Biochemist: The target is a RiboL-PSP-HEPN domain-containing protein from Gammaproteobacteria.

Target sequence: MKTSVRGGFETITFAYMNIGATHMLELAEYSEEGQLYNVISCIIFSAFTLEAYFNHLGSLRHDDWSKVERKLPKLKKYKKFCDELGITPDFNKRPYKSVVSVFKFRDTMAHGKTSTDEIQMEIEVELGNINHFSVGPTWKDFATLKNAKVALNDIQQVIKELHLAAGLEDNPFSSSGSGLLAVQM

Starting minibinder: FSVTEDGGKKTVIVRWNIEAGEDLDLRVVAPLTVPDDDGNLIDVTATIDIIYDAATARETIDIDIRQ

Here is the predicted structure of the unmutated complex.
Amino acid sequence: MKTSVRGGFETITFAYMNIGATHMLELAEYSEEGQLYNVISCIIFSAFTLEAYFNHLGSLRHDDWSKVERKLPKLKKYKKFCDELGITPDFNKRPYKSVVSVFKFRDTMAHGKTSTDEIQMEIEVELGNINHFSVGPTWKDFATLKNAKVALNDIQQVIKELHLAAGLEDNPFSSSGSGLLAVQM
Amino acid sequence: FSVTEDGGKKTVIVRWNIEAGEDLDLRVVAPLTVPDDDGNLIDVTATIDIIYDAATARETIDIDIRQ
């Protein structure tokens, strides 16, 4: 029997990045084993969620977005939407501080180099006690469970604010896609 | 779902949304009278299954047309 099938399938990339970030945070909360890597992944996926949402919103608002987005750094995309939508972000405060922090962290990981960190300190040692220090690069100080949770919550808040200001009524994270199928017989 | 007709042919139209992180198991059962390959009208049942497995993030479509 001759049968014609046509379909369209929408994939909401920022929703998948947000699910990924949430899953990494849950793994990081579950166990200290491998926690650093789950934290890193959560923060990176949070940055990807923001970038993918900016491109989603840009494509809804601008017919030429696919051309424009290649020219704009990600923070400039955010500032562009804030200007268009009448939002004045204070980058010294949450949630806007996290936009800068996650993009900086993502760039640090993507462009990471071998580094040497030196210490020189005087401490008071209690005899018979173990005296502990931590050493390592600054990005490890940011890569904590607390900061991953803050980052994910804040970028979700930023996206919800943009979504509402753009006149979009639904929770932006409620759907990861949709489809349409037509079967002719 | 809906059914449209054009030139004696019938089209079954299915739309769906995937709620983030949730399973979907959508079954459409459409009894139809349609032309066979020779142009004769036959009664068929079109069953269309849209399945999204949230655990794997995989979407599949099954189409079954039976007389």

Structural biologist: The structures and binding effects, however plausible, are all computed rather than measured.

Biochemist: Is W16F+I65V expected to increase the binder's affinity?

Structural biologist: No, a large decrease is expected, and no reliable complex emerges. The binder's Trp16 lies against target Phe9, Gly179, Leu180 and Leu181, and its Ile65 against target Met185. Both replacements are smaller and may leave these surfaces poorly covered.

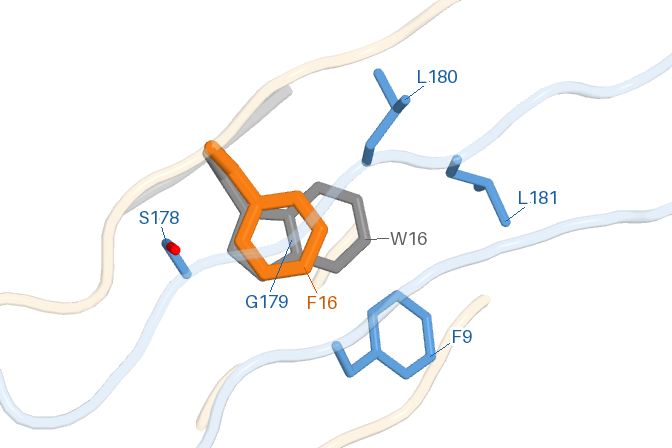
W16F near target Phe9 and Ser178 to Leu181, with the old side chain gray, the new one orange and target residues blue. Each close-up shows one of several predicted models, with close polar atoms joined by dashes; some don't hold up in repeat predictions, and the text doesn't count them.

Biochemist: Does A46I+I50R strengthen predicted binding?

Structural biologist: No, it gets much weaker, with no dependable placement. Binder Ala46 sits against target Met185, where isoleucine may not fit. Binder Ile50 grazes target Leu181, a greasy neighbor for a charged arginine.

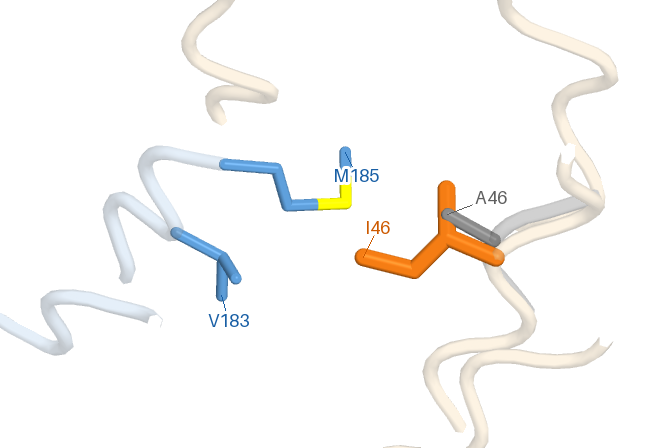
A46I beside target Val183 and Met185.

Biochemist: Stronger or weaker for K9N+V12E+A46I?

Structural biologist: Far weaker in the prediction, which finds no convincing arrangement. Binder Lys9 rests on target Gln184 and Met185, and binder Val12 pairs backbones with target Val183. Asparagine has less reach, glutamate could bury a charge, and Ile46 may again crowd the site.

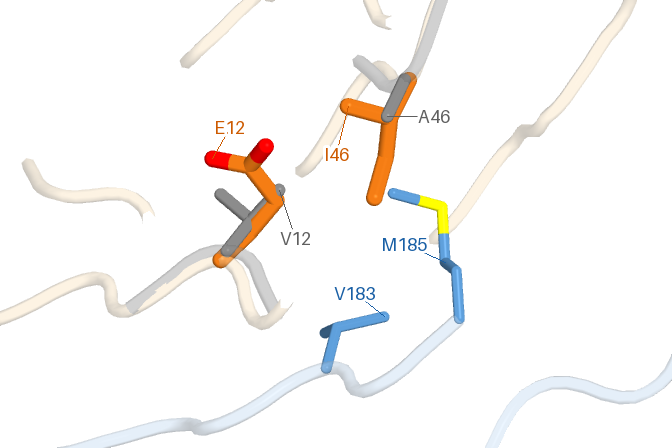
V12E and A46I near target Val183 and Met185.

Biochemist: Would you expect D53N+E59Q to loosen the binder's hold?

Structural biologist: No, I'd expect it to tighten, so this becomes the template. Neither binder acid had a steady target contact. Asn53 still has none, while Gln59 brushes target Phe9. Shedding negative charge may help, particularly beside an aromatic ring, but the contacts explain little.

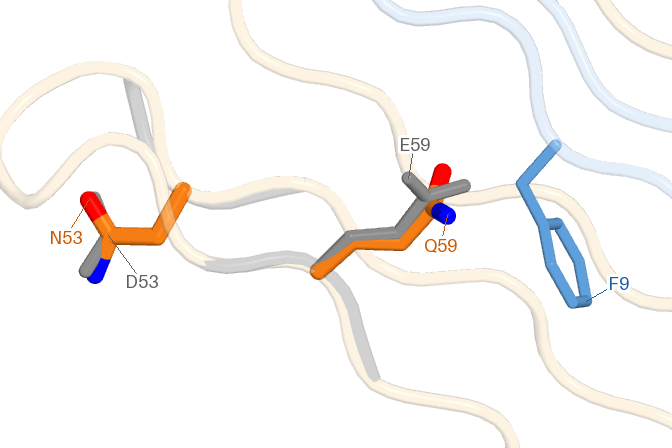
E59Q and D53N, shown with target Phe9.

Biochemist: Should V14W+N17H raise affinity over that template?

Structural biologist: No, a steep drop is predicted. Binder Trp14 keeps the backbone bond to target Leu181 and adds packing on Val183, but binder His17 merely rests against target Ser175, where Asn17 made a hydrogen bond. Other binder residues gain contact with target Leu180 and Leu181, while binder Val34 leaves target Met1 and Met185. The lost bond or tryptophan's bulk could be responsible.

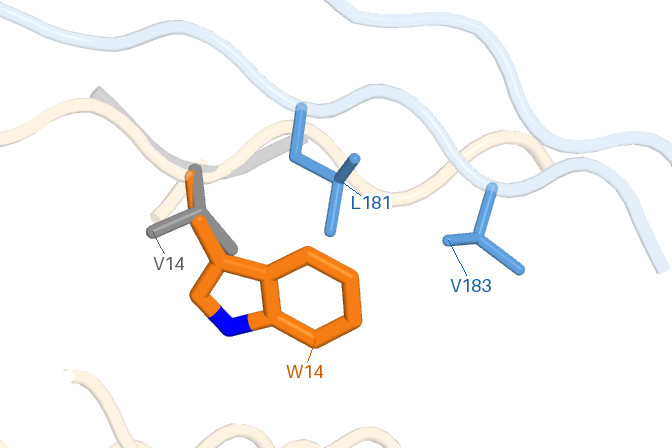
V14W beside target Leu181 and Val183.

Biochemist: Does V14F+I51R strengthen binding in the model?

Structural biologist: Yes, and both mutations enter the template. Binder Phe14 retains the backbone bond to target Leu181 and now leans on that residue too, while binder Ile13 gains contact with target Ala182. Binder position 51 has no steady target contact either way. The added hydrophobic packing might help, though its contribution isn't isolated.

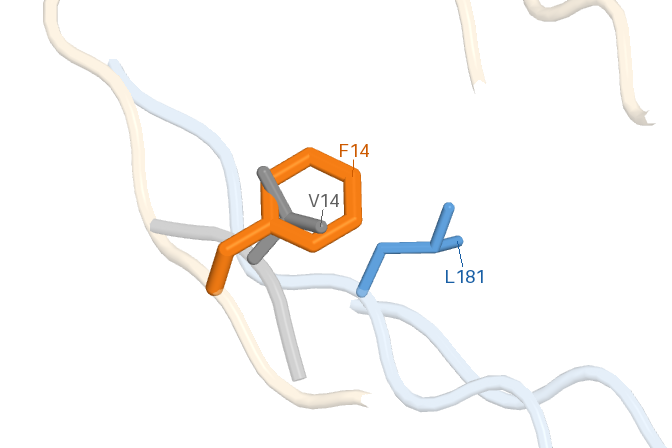
V14F beside target Leu181.

Biochemist: Pick the word for R15K+I18D+I42R: stronger or weaker?

Structural biologist: Much weaker, as computed, with no trustworthy bound structure. Binder Ile18 makes backbone bonds to target Ser175, Ser176 and Gly177, and covers that glycine. Aspartate favors strands less and could disturb this pairing. Binder Arg15 and Ile42 lie against target Leu180 and Met1 respectively, so those contacts are at risk too.

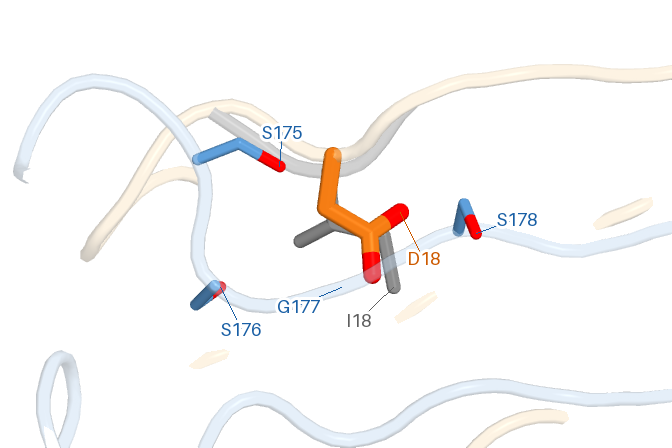
I18D alongside target Ser175 to Ser178.

Biochemist: Would you expect V12W+A46E to loosen the hold?

Structural biologist: Yes, greatly; the modelled binder finds no secure position. Tryptophan adds bulk where binder Val12 pairs with target Val183, and glutamate puts charge where binder Ala46 meets target Met185. Either could upset this hydrophobic patch.

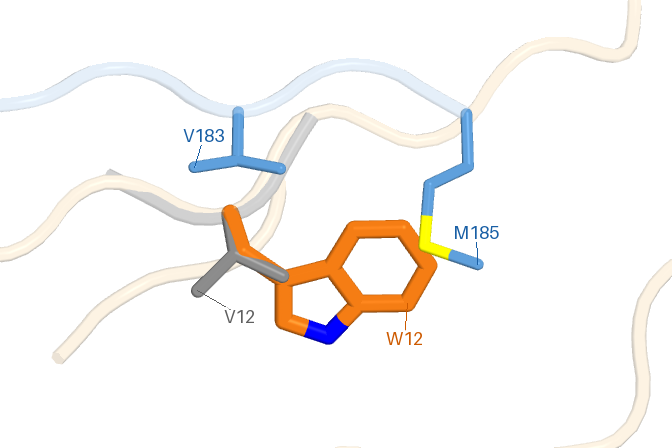
V12W near target Val183 and Met185.

Biochemist: Is F14V+E22K+Y52F expected to increase affinity?

Structural biologist: Yes, an increase is expected, making this the template. Binder Val14 keeps the backbone bond to target Leu181 without the ring's packing, and Ile13 loses its contact with target Ala182. Binder Phe52 only skims target Tyr16, lacking the hydroxyl that hydrogen-bonded to it in the starting design. Binder position 22 has no steady contact before or after. The contacts don't account for the gain, but the ring at 14 appears dispensable.

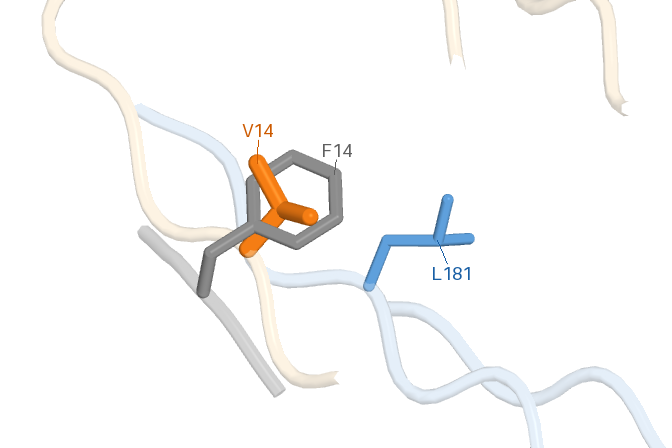
F14V beside target Leu181.

Biochemist: Does V12T+A20V+D37A strengthen predicted binding?

Structural biologist: No, it weakens sharply, leaving no credible complex. Binder Ala20 bonds backbone to backbone with target Ser174 and nestles against Ser175, where valine may be too wide. Thr12 adds polarity by target Val183, and Ala37 removes a binder acid that only grazed target Met1 and Lys2.

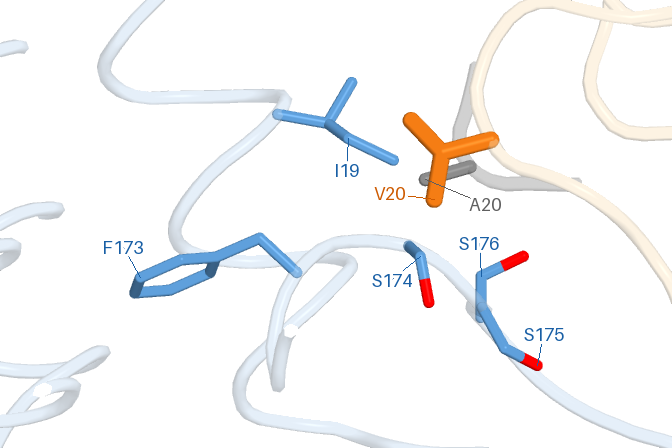
A20V near target Ile19 and Phe173 to Ser176.

Biochemist: And E19Q+R66E, stronger or weaker?

Structural biologist: Neither; predicted binding is about equal, and the template stays. Binder residue 19 lightly touches target Ser174 and Ser176 as either glutamate or glutamine, and binder residue 66 has no steady partner in either form.

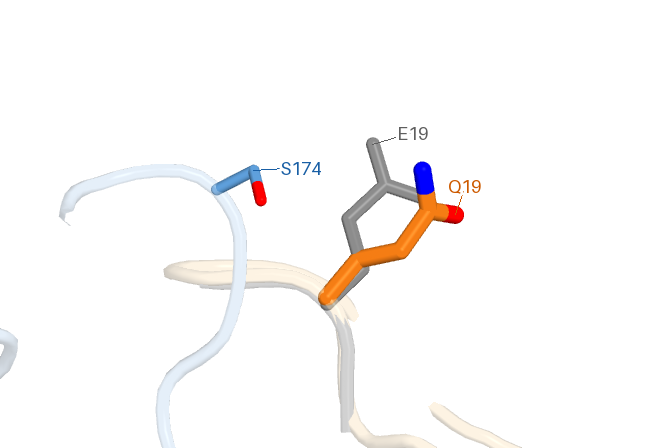
E19Q beside target Ser174.

Biochemist: Would you expect K10H+V12T to loosen the hold?

Structural biologist: Yes, it loosens in the model. Binder positions 10 and 12 keep their backbone bonds to target Met185 and Val183, respectively. However, binder Thr11 loses its packing on target Ala182 and Gln184, and binder Ala46 loses Met185. The strands still pair, but the surrounding side chains apparently fit less closely.

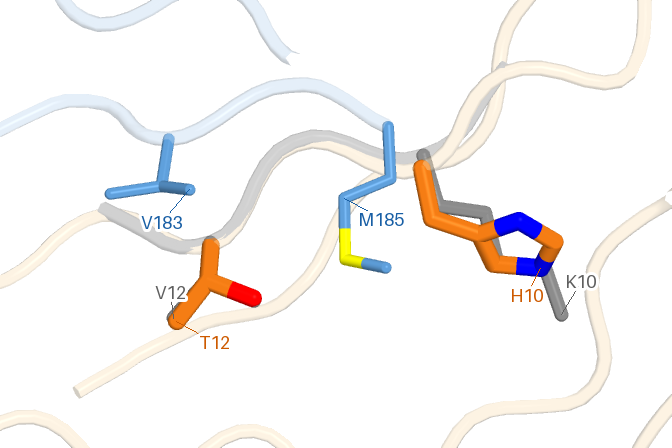
V12T and K10H near target Val183 and Met185.

Biochemist: Is higher affinity expected from R51I+F52Y+Q59E?

Structural biologist: No, a large decrease is expected. Binder position 51 still has no steady partner, Tyr52 brushes target Tyr16 and Ser176 without regaining its hydrogen bond, and Glu59 loses the light touch on target Phe9. Binder Asp37 gains a bond to target Lys2's backbone, while Ile42 leaves target Met1. These shifts seem small for such a drop, so the more negative charge may matter.

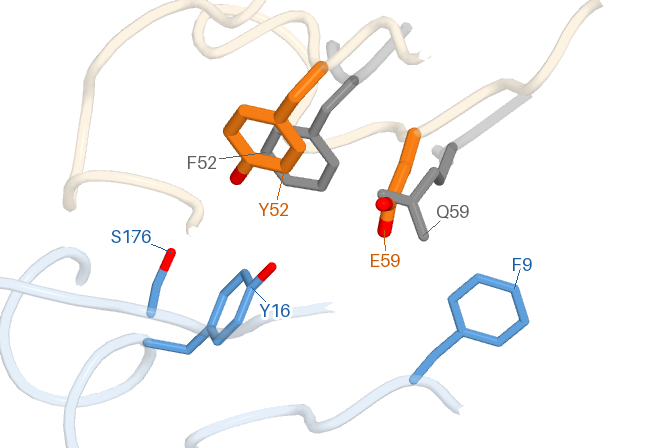
F52Y and Q59E with target Phe9, Tyr16 and Ser176.

Biochemist: Does K10S+V12I strengthen modelled binding?

Structural biologist: No, it gets weaker. The backbone bonds to target Met185 and Val183 survive, but binder Thr11, Ala46 and Ile63 lose their packing on target Ala182, Met185 and Val183, respectively. Isoleucine is as hydrophobic as valine, so exact shape may matter, although losing binder Lys10 could also be the cause.

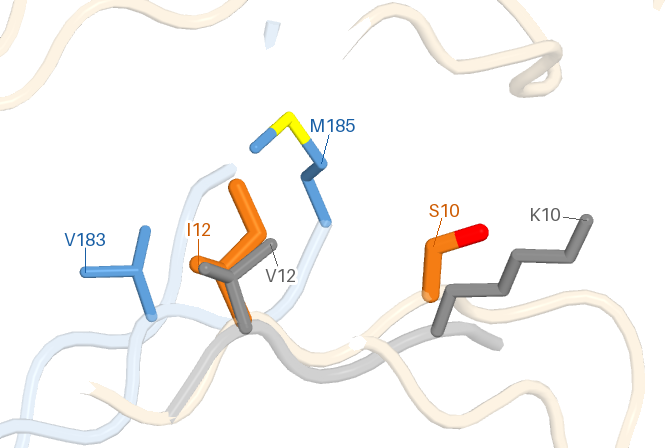
V12I and K10S near target Val183 and Met185.

Biochemist: Stronger or weaker with T4I+Q59E?

Structural biologist: Weaker, by prediction. Binder position 4 has no steady target contact either way, and Glu59 again loses touch with target Phe9. Binder Asp37 bonds to target Lys2's backbone, while Ile42 and Ile61 slip off target Met1 and Leu181. This supports a neutral residue at 59, though it never changes alone.

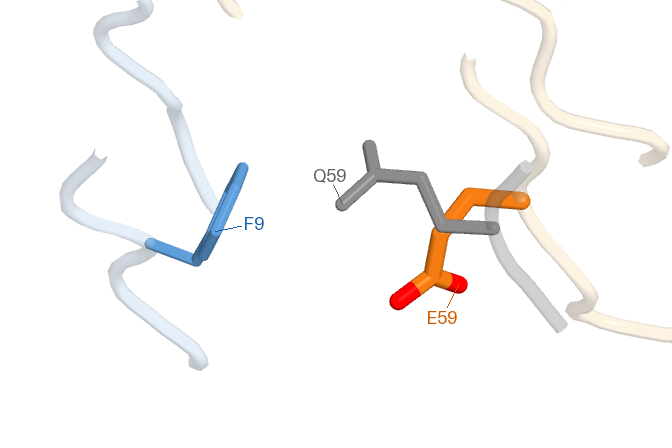
Q59E beside target Phe9.

Biochemist: Which design is best overall?

Structural biologist: The template carrying E22K+I51R+Y52F+D53N+E59Q. It has a confidently modelled interface and is predicted to bind far better than the start.

Its sequence: FSVTEDGGKKTVIVRWNIEAGKDLDLRVVAPLTVPDDDGNLIDVTATIDIRFNAATARQTIDIDIRQ

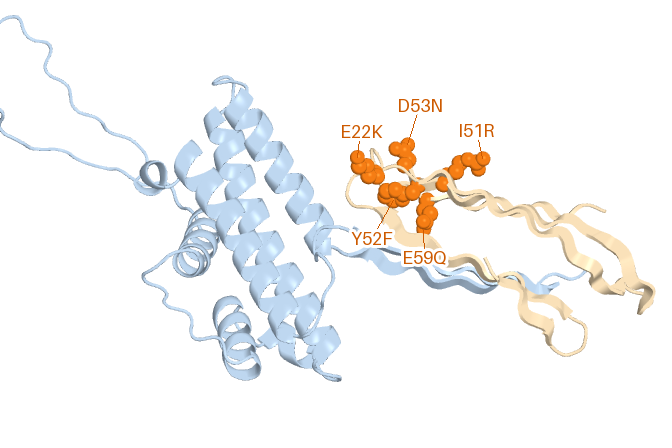
The final complex, with the target pale blue, the binder pale orange and side chains that differ from the start as orange spheres.

Biochemist: What does this target want from a binder?

Structural biologist: The predictions favor backbone pairing along target Ser174 to Met185, through binder positions 10, 12, 14, 16, 18 and 20. They favor keeping the binder's large Trp16 over target Phe9 and Leu181, compact Val12 and Val14, strand-forming Ile18, and small Ala20 and Ala46. Binder Thr11 and Asn17 supply hydrogen bonds to target Gln184 and Ser175, while the binder's Leu32, Val34 and isoleucines 42, 48, 61, 63 and 65 cover the target's hydrophobic side chains.

At the margins, they lean toward fewer acids, including neutral Gln59. They disfavor added charge or bulk around target Val183 and Met185, and every variant replacing binder Val12 or Ala46 fares worse. Since the mutations always come in combination, each single-residue preference remains an inference.